User: My target is a pyrin domain-containing protein from Salvator merianae. How does this 92-residue minibinder sit on it?

Target: MKAPATWLRLCVSMAPLEEKELEKFTRRLRDLPVQQGSERIPGAQLQRATAGETSGLLLCYYGEDYAVQVAEGTLRAAGCALQADWLRQTNSGLQKLGQ

Starting design: MKIIKKLLKIIKKILKPFKKFIKKVSKSSDEKAKELAKELKEFTDAMELAIEFLESIAEKGKKFNPEQILKVILQILEPFLDFIEELVEELQ

Predicted complex (target, then binder):
Amino acid sequence: MKAPATWLRLCVSMAPLEEKELEKFTRRLRDLPVQQGSERIPGAQLQRATAGETSGLLLCYYGEDYAVQVAEGTLRAAGCALQADWLRQTNSGLQKLGQ
Amino acid sequence: MKIIKKLLKIIKKILKPFKKFIKKVSKSSDEKAKELAKELKEFTDAMELAIEFLESIAEKGKKFNPEQILKVILQILEPFLDFIEELVEELQ
Repeated sequence: MKAPATWLRLCVSMAPLEEKELEKFTRRLRDLPVQQGSERIPGAQLQRATAGETSGLLLCYYGEDYAVQVAEGTLRAAGCALQADWLRQTNSGLQKLGQ
Repeated sequence: MKIIKKLLKIIKKILKPFKKFIKKVSKSSDEKAKELAKELKEFTDAMELAIEFLESIAEKGKKFNPEQILKVILQILEPFLDFIEELVEELQ
């Protein structure tokens, strides 16, 4: 698994969503503009994805930094400000301490 | 939601000694064990923050779906335990 800490943060941010709310979340992801030079996330993979699967797809197609930005924005647009705020805060708070 | 709160407390308690163990392994001469320990350290640091967040959500009660929270906890625990098992096998 690439970027397991970021995967975990993305997965947890979706934890309070019920299945129908998660489907709305993934639909918004499906409808987002494709990044230049990136492939579109296949709608079929998003349609029935769990929180963990959705997190993996975000990382695979958007990379670590953009995946977090997209997830935060999509959560906030869906009215999930608490989860969006937590995702943003943990992005800074997990800086590498003690290498 | 009571069961979820108990589970989060148990995970939080168990995680502390695992973090100490992971730190010791990170100083091993076994290169595979050091890499596993590094990944596991990053994962467990994120787990601590996630557990505190999930506890906060669980305290707010009826607003949040306990079944979805449980599913996420289980999704996190599975790779965590797999990492631990790989590390233990490498040290044998």

Reply: The structures here are computer models, so every effect on binding is a prediction, not a measurement. The binder's second helix lays F43, A46, M47, L49, A50, F53 and L54 across a largely nonpolar target surface including P4, L8, V12, W86 and T90. Its loop residue F64 meets target P16, while Q68, V72, Q75 and I76 on its third helix cover the target from L8 to A15.

User: What do F53->Y and N65->D do to the binder?

Reply: The pair is predicted to be harmless, with no clear gain, so the parent sequence stays. The ring at 53 keeps target V12 and W86 and trades Q83 for P16, suggesting that either aromatic fits. Loop position 65 only grazes the target in both forms.

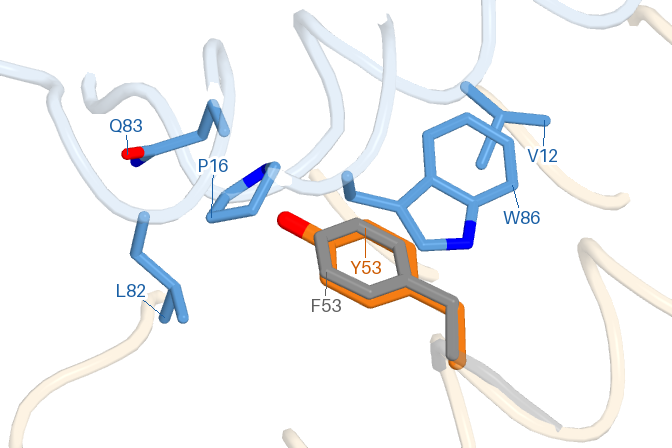
F53->Y near target V12, P16 and W86, with the old side chain gray, the new one orange and target residues blue. Only one of the repeated predictions is pictured each time, with dashes for its possible hydrogen bonds; the description keeps to bonds found in a majority of the models.

User: What about K23->P with Q68->R?

Reply: This variant is predicted to be helpful and becomes the parent sequence. Where Q68 rested on target A15, arginine's long, charged side chain hydrogen-bonds to the target's L17 backbone and forms a salt bridge with E19. Position 23, in the first helix, has no lasting target contact either way, so R68 is the likelier cause, though it is not tested alone.

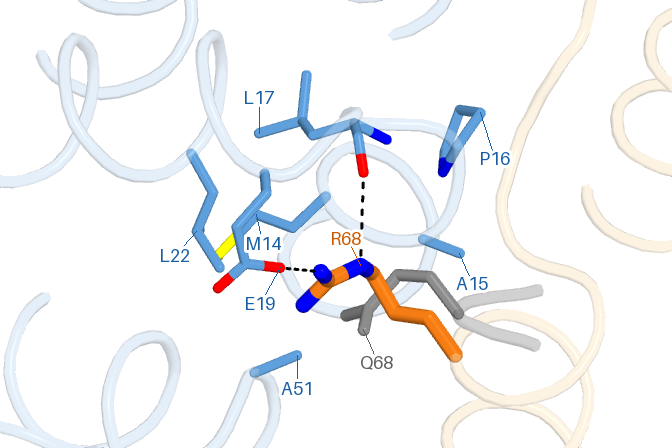
Q68->R with target A15, L17 and E19.

User: And F43->V with A46->V?

Reply: Together they are predicted to be harmful and are dropped. Position 43 keeps target P4 but exchanges L8 for A5, position 46 moves from target A5 and L94 to L8 and R9, and the binder shifts. Losing a ring while adding bulk one turn away may spoil the fit.

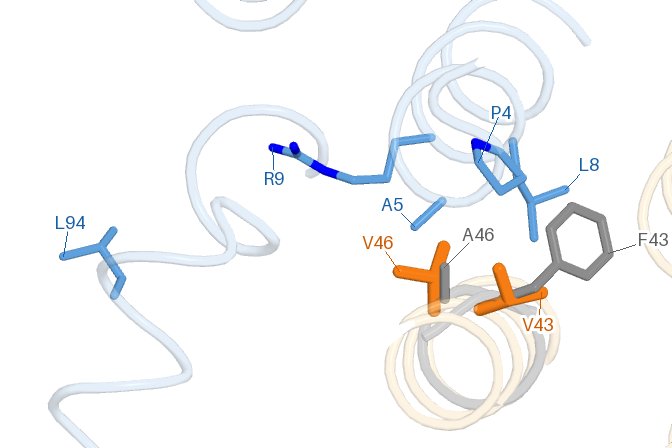
F43->V and A46->V beside target P4, A5, L8 and R9.

User: How do L54->Y and F64->V fare?

Reply: They are predicted to be helpful, and both join the parent sequence. Tyrosine sits on target V12 as leucine did. F64, by now only brushing target P16, gives way to a valine against L17, and binder I57 also moves from P16 to L17. The smaller loop residue may seat better, but the credit cannot be divided.

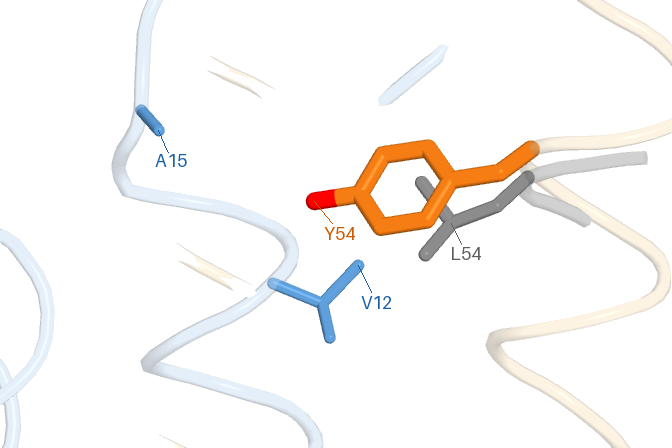
L54->Y next to target V12 and A15.

User: What if A46->V comes alone?

Reply: It is predicted to be very harmful, so alanine stays. A46 touches just target L8, whereas valine also meets R9 and L94. More contact need not mean a better fit: a branched side chain probably crowds this spot, and valine suits helices less well.

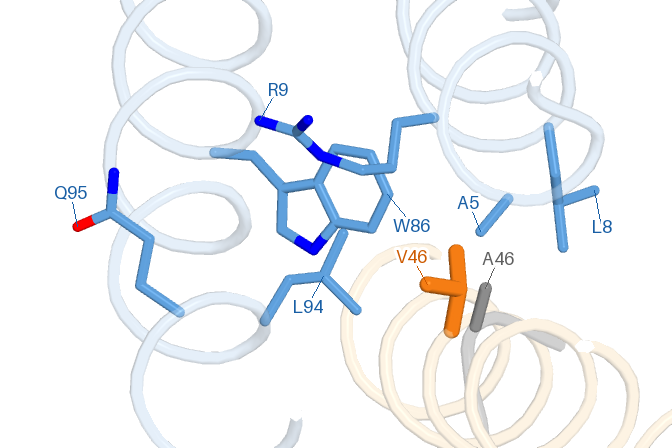
A46->V among target L8, R9 and L94.

User: What happens with L49->M and V72->E?

Reply: The variant is predicted to be very harmful and is discarded. Position 49 loses its backbone hydrogen bond to target W86. Position 72 goes from target C11 and V12 to C11 and A15, putting a charge on a nonpolar patch, which is plausibly costly.

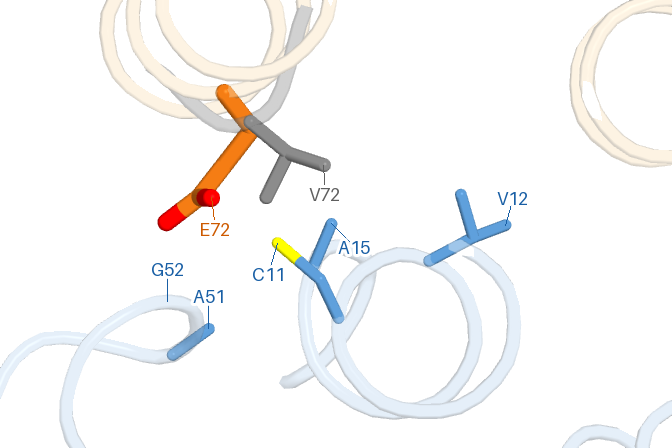
V72->E facing target C11, V12 and A15.

User: What does K41->L do?

Reply: This replacement is predicted to be very harmful, and lysine stays. Neither side chain holds a target contact from this second-helix position, so direct contacts don't explain the result.

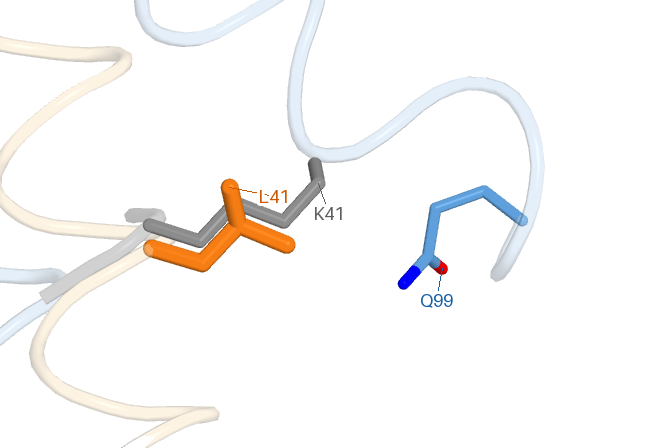
K41->L with target Q99.

User: How about F43->L and K60->R?

Reply: These are predicted to be very harmful and are left out. F43 spans target P4, W7 and L8, while leucine misses W7. Either basic residue at 60 merely skims target L82, which points to the lost ring without proving it.

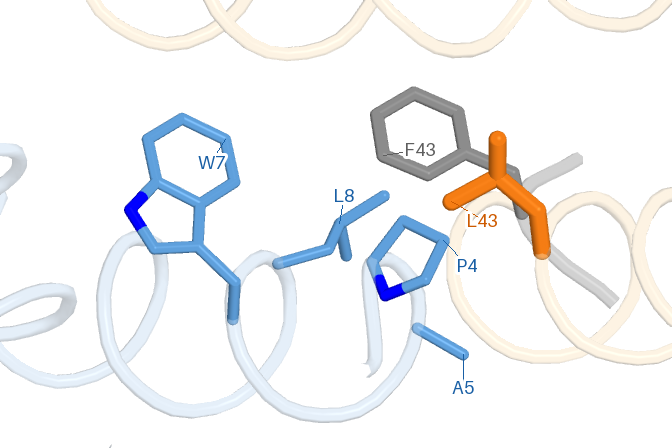
F43->L against target P4, W7 and L8.

User: And F43->I with A50->K?

Reply: The combination is predicted to be very harmful and is not kept. No reliable binding arrangement emerges, so new contacts cannot be read. It removes the ring on target P4, W7 and L8 and puts a long, charged residue where alanine nestles against target V12 and W86; either could be responsible.

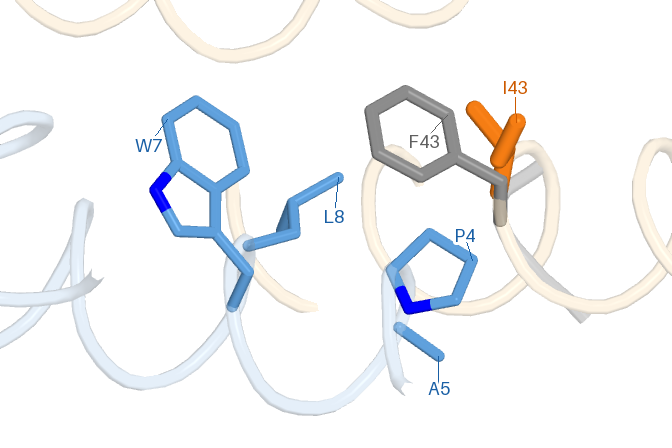
F43->I, overlaid on the parent sequence's pose, near target P4, W7 and L8.

User: What comes of E35->D and L49->M?

Reply: They are predicted to be harmful, leaving the parent sequence as it is. Position 35 stays clear of the target. Methionine keeps the backbone bond to target W86 and the contact with T90, swapping Q95 for G93 and L94. These modest changes offer no clear cause.

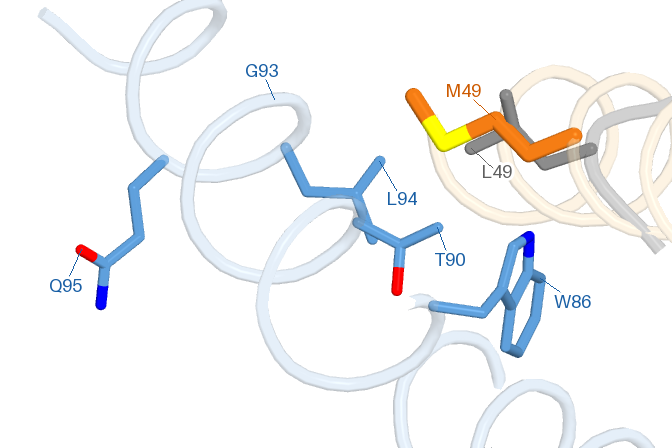
L49->M alongside target W86, T90 and L94.

User: What about L40->M with I57->L?

Reply: This pair is predicted to be very harmful and is set aside. The model cannot place the binder with confidence. In the parent sequence L40 makes no stable target contact and I57 lies on target L17, so the cause could be side-chain shape at 57 or packing within the binder.

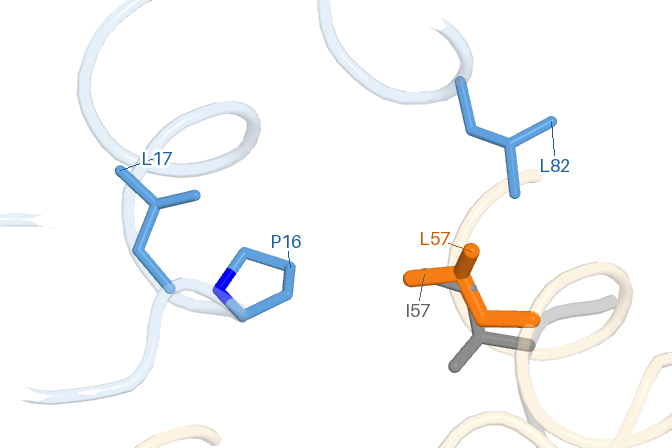
I57->L near target P16, L17 and L82.

User: What does I76->A do?

Reply: It is predicted to be harmful, so isoleucine remains. Alanine still reaches target L8, but the binder shifts, and its A50 and Y54 leave target W86 and V12 respectively. Isoleucine's bulk probably helps hold the helices in position.

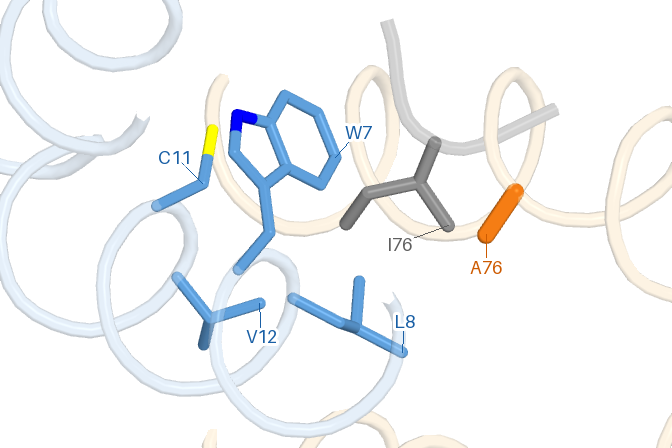
I76->A by target W7, L8 and C11.

User: And K63->L with Q75->M?

Reply: The two are predicted to be harmful and are not carried forward. Q75 hydrogen-bonds to target T50 and the G52 backbone; methionine, lacking the amide, only brushes W7 and G52. Loop position 63 loses just faint contacts with target L17 and E18, so the missing bonds seem the likelier cause.

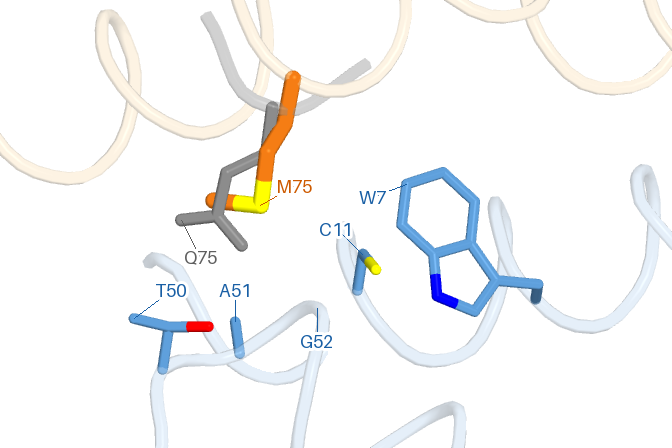
Q75->M with target W7, T50 and G52.

User: How do D45->E and F53->L turn out?

Reply: This variant is predicted to be very harmful and is rejected. It yields no dependable pose. D45 has no firm target contact, whereas F53 bridges target V12, L82, Q83 and W86. Since the earlier tyrosine variant is tolerated, an aromatic ring may be what counts.

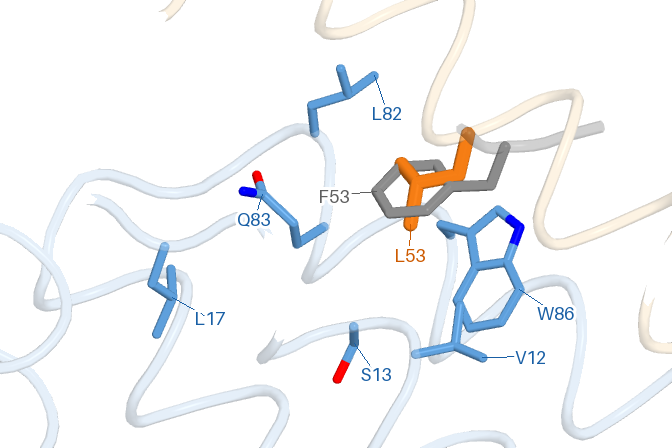
F53->L amid target V12, L82, Q83 and W86.

User: What if D45->E comes with A50->G?

Reply: That is predicted to be harmful, and the parent sequence stands. E45 grazes target L94, while glycine scarcely reaches target V12 and W86, where alanine fits closely. Losing the methyl group could cost both packing and helix stability, though E45 may contribute.

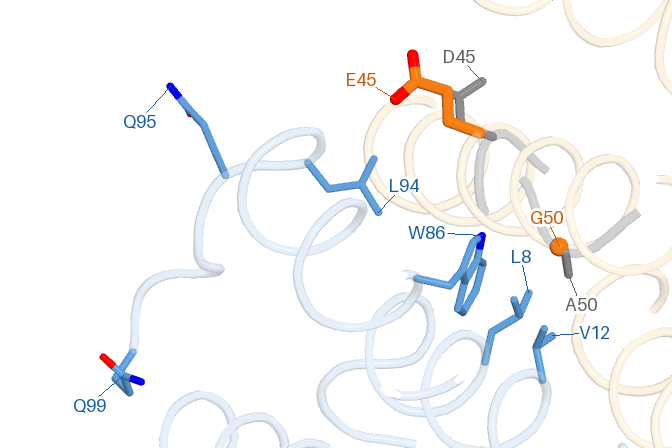
A50->G and D45->E near target V12, W86 and L94.

User: What about D45->V?

Reply: It is predicted to be harmless but brings no clear benefit, so it is not adopted. Neither residue settles against the target, which suggests the charge at 45 is dispensable.

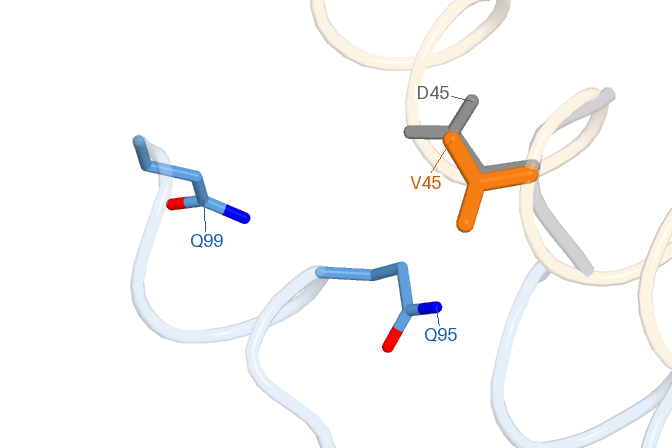
D45->V with target Q95 and Q99.

User: And V72->A?

Reply: This replacement is predicted to be helpful and enters the parent sequence. Valine presses on target C11 and V12, while alanine only skims C11 and A15. Binder Y54 and V64 gain target P16, and K62 forms a salt bridge with target E21, although R68 loses its bridge to E19. Less bulk may let the surfaces settle together, but similar gains appear in harmful variants, so they are not a full explanation.

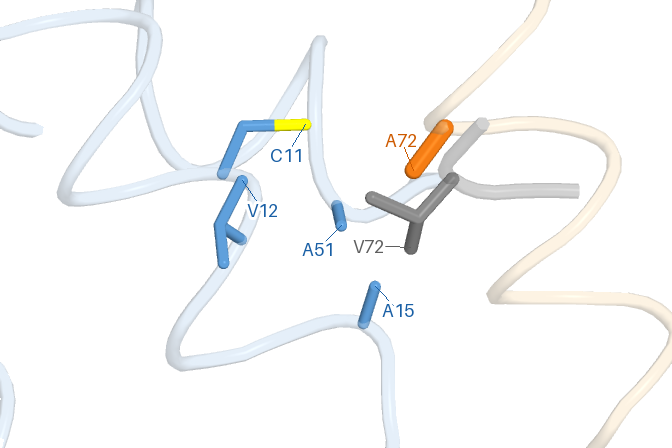
V72->A opposite target C11, V12 and A15.

User: Which design comes out best?

Reply: The one carrying K23->P, L54->Y, F64->V, Q68->R and V72->A. It is predicted to bind far better than the start, with a confidently modeled interface.

Final design: MKIIKKLLKIIKKILKPFKKFIPKVSKSSDEKAKELAKELKEFTDAMELAIEFYESIAEKGKKVNPERILKAILQILEPFLDFIEELVEELQ

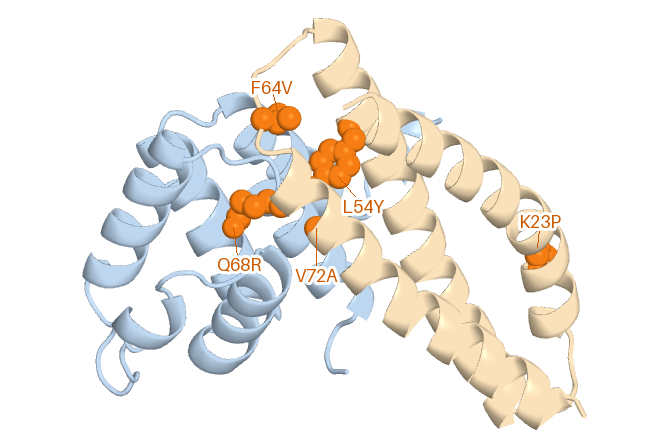
The final complex, with the target pale blue, the binder pale orange and side chains that differ from the start as orange spheres.

User: So what does this target want from a binder?

Reply: The predictions favor a nonpolar center with large and small side chains in the proper places. That means binder F43 on target P4 and L8, an aromatic at 53 against target V12 and W86, and bulky I76 by target W7, L8 and C11. Alanine is favored at binder positions 46, 50 and 72, near the target helix that carries L8 and V12.

Around this center, the models favor polar groups that reach the target's backbone. In the final design, binder Y54 hydrogen-bonds to the backbone of target V12, R68 to that of M14, A15 and A49, and Q75 to that of G52 as well as to T50. In the binder's loop, V64 covers target P16 and K62 pairs with target E21.

The clearest things to avoid are valine at 46, alanine at 76 and, despite its lack of target contact, leucine at 41. On the weaker evidence of paired replacements, the predictions also disfavor losing the rings at 43 or 53, a charge at 50 or 72, glycine at 50, leucine at 57, and methionine at 49 or 75.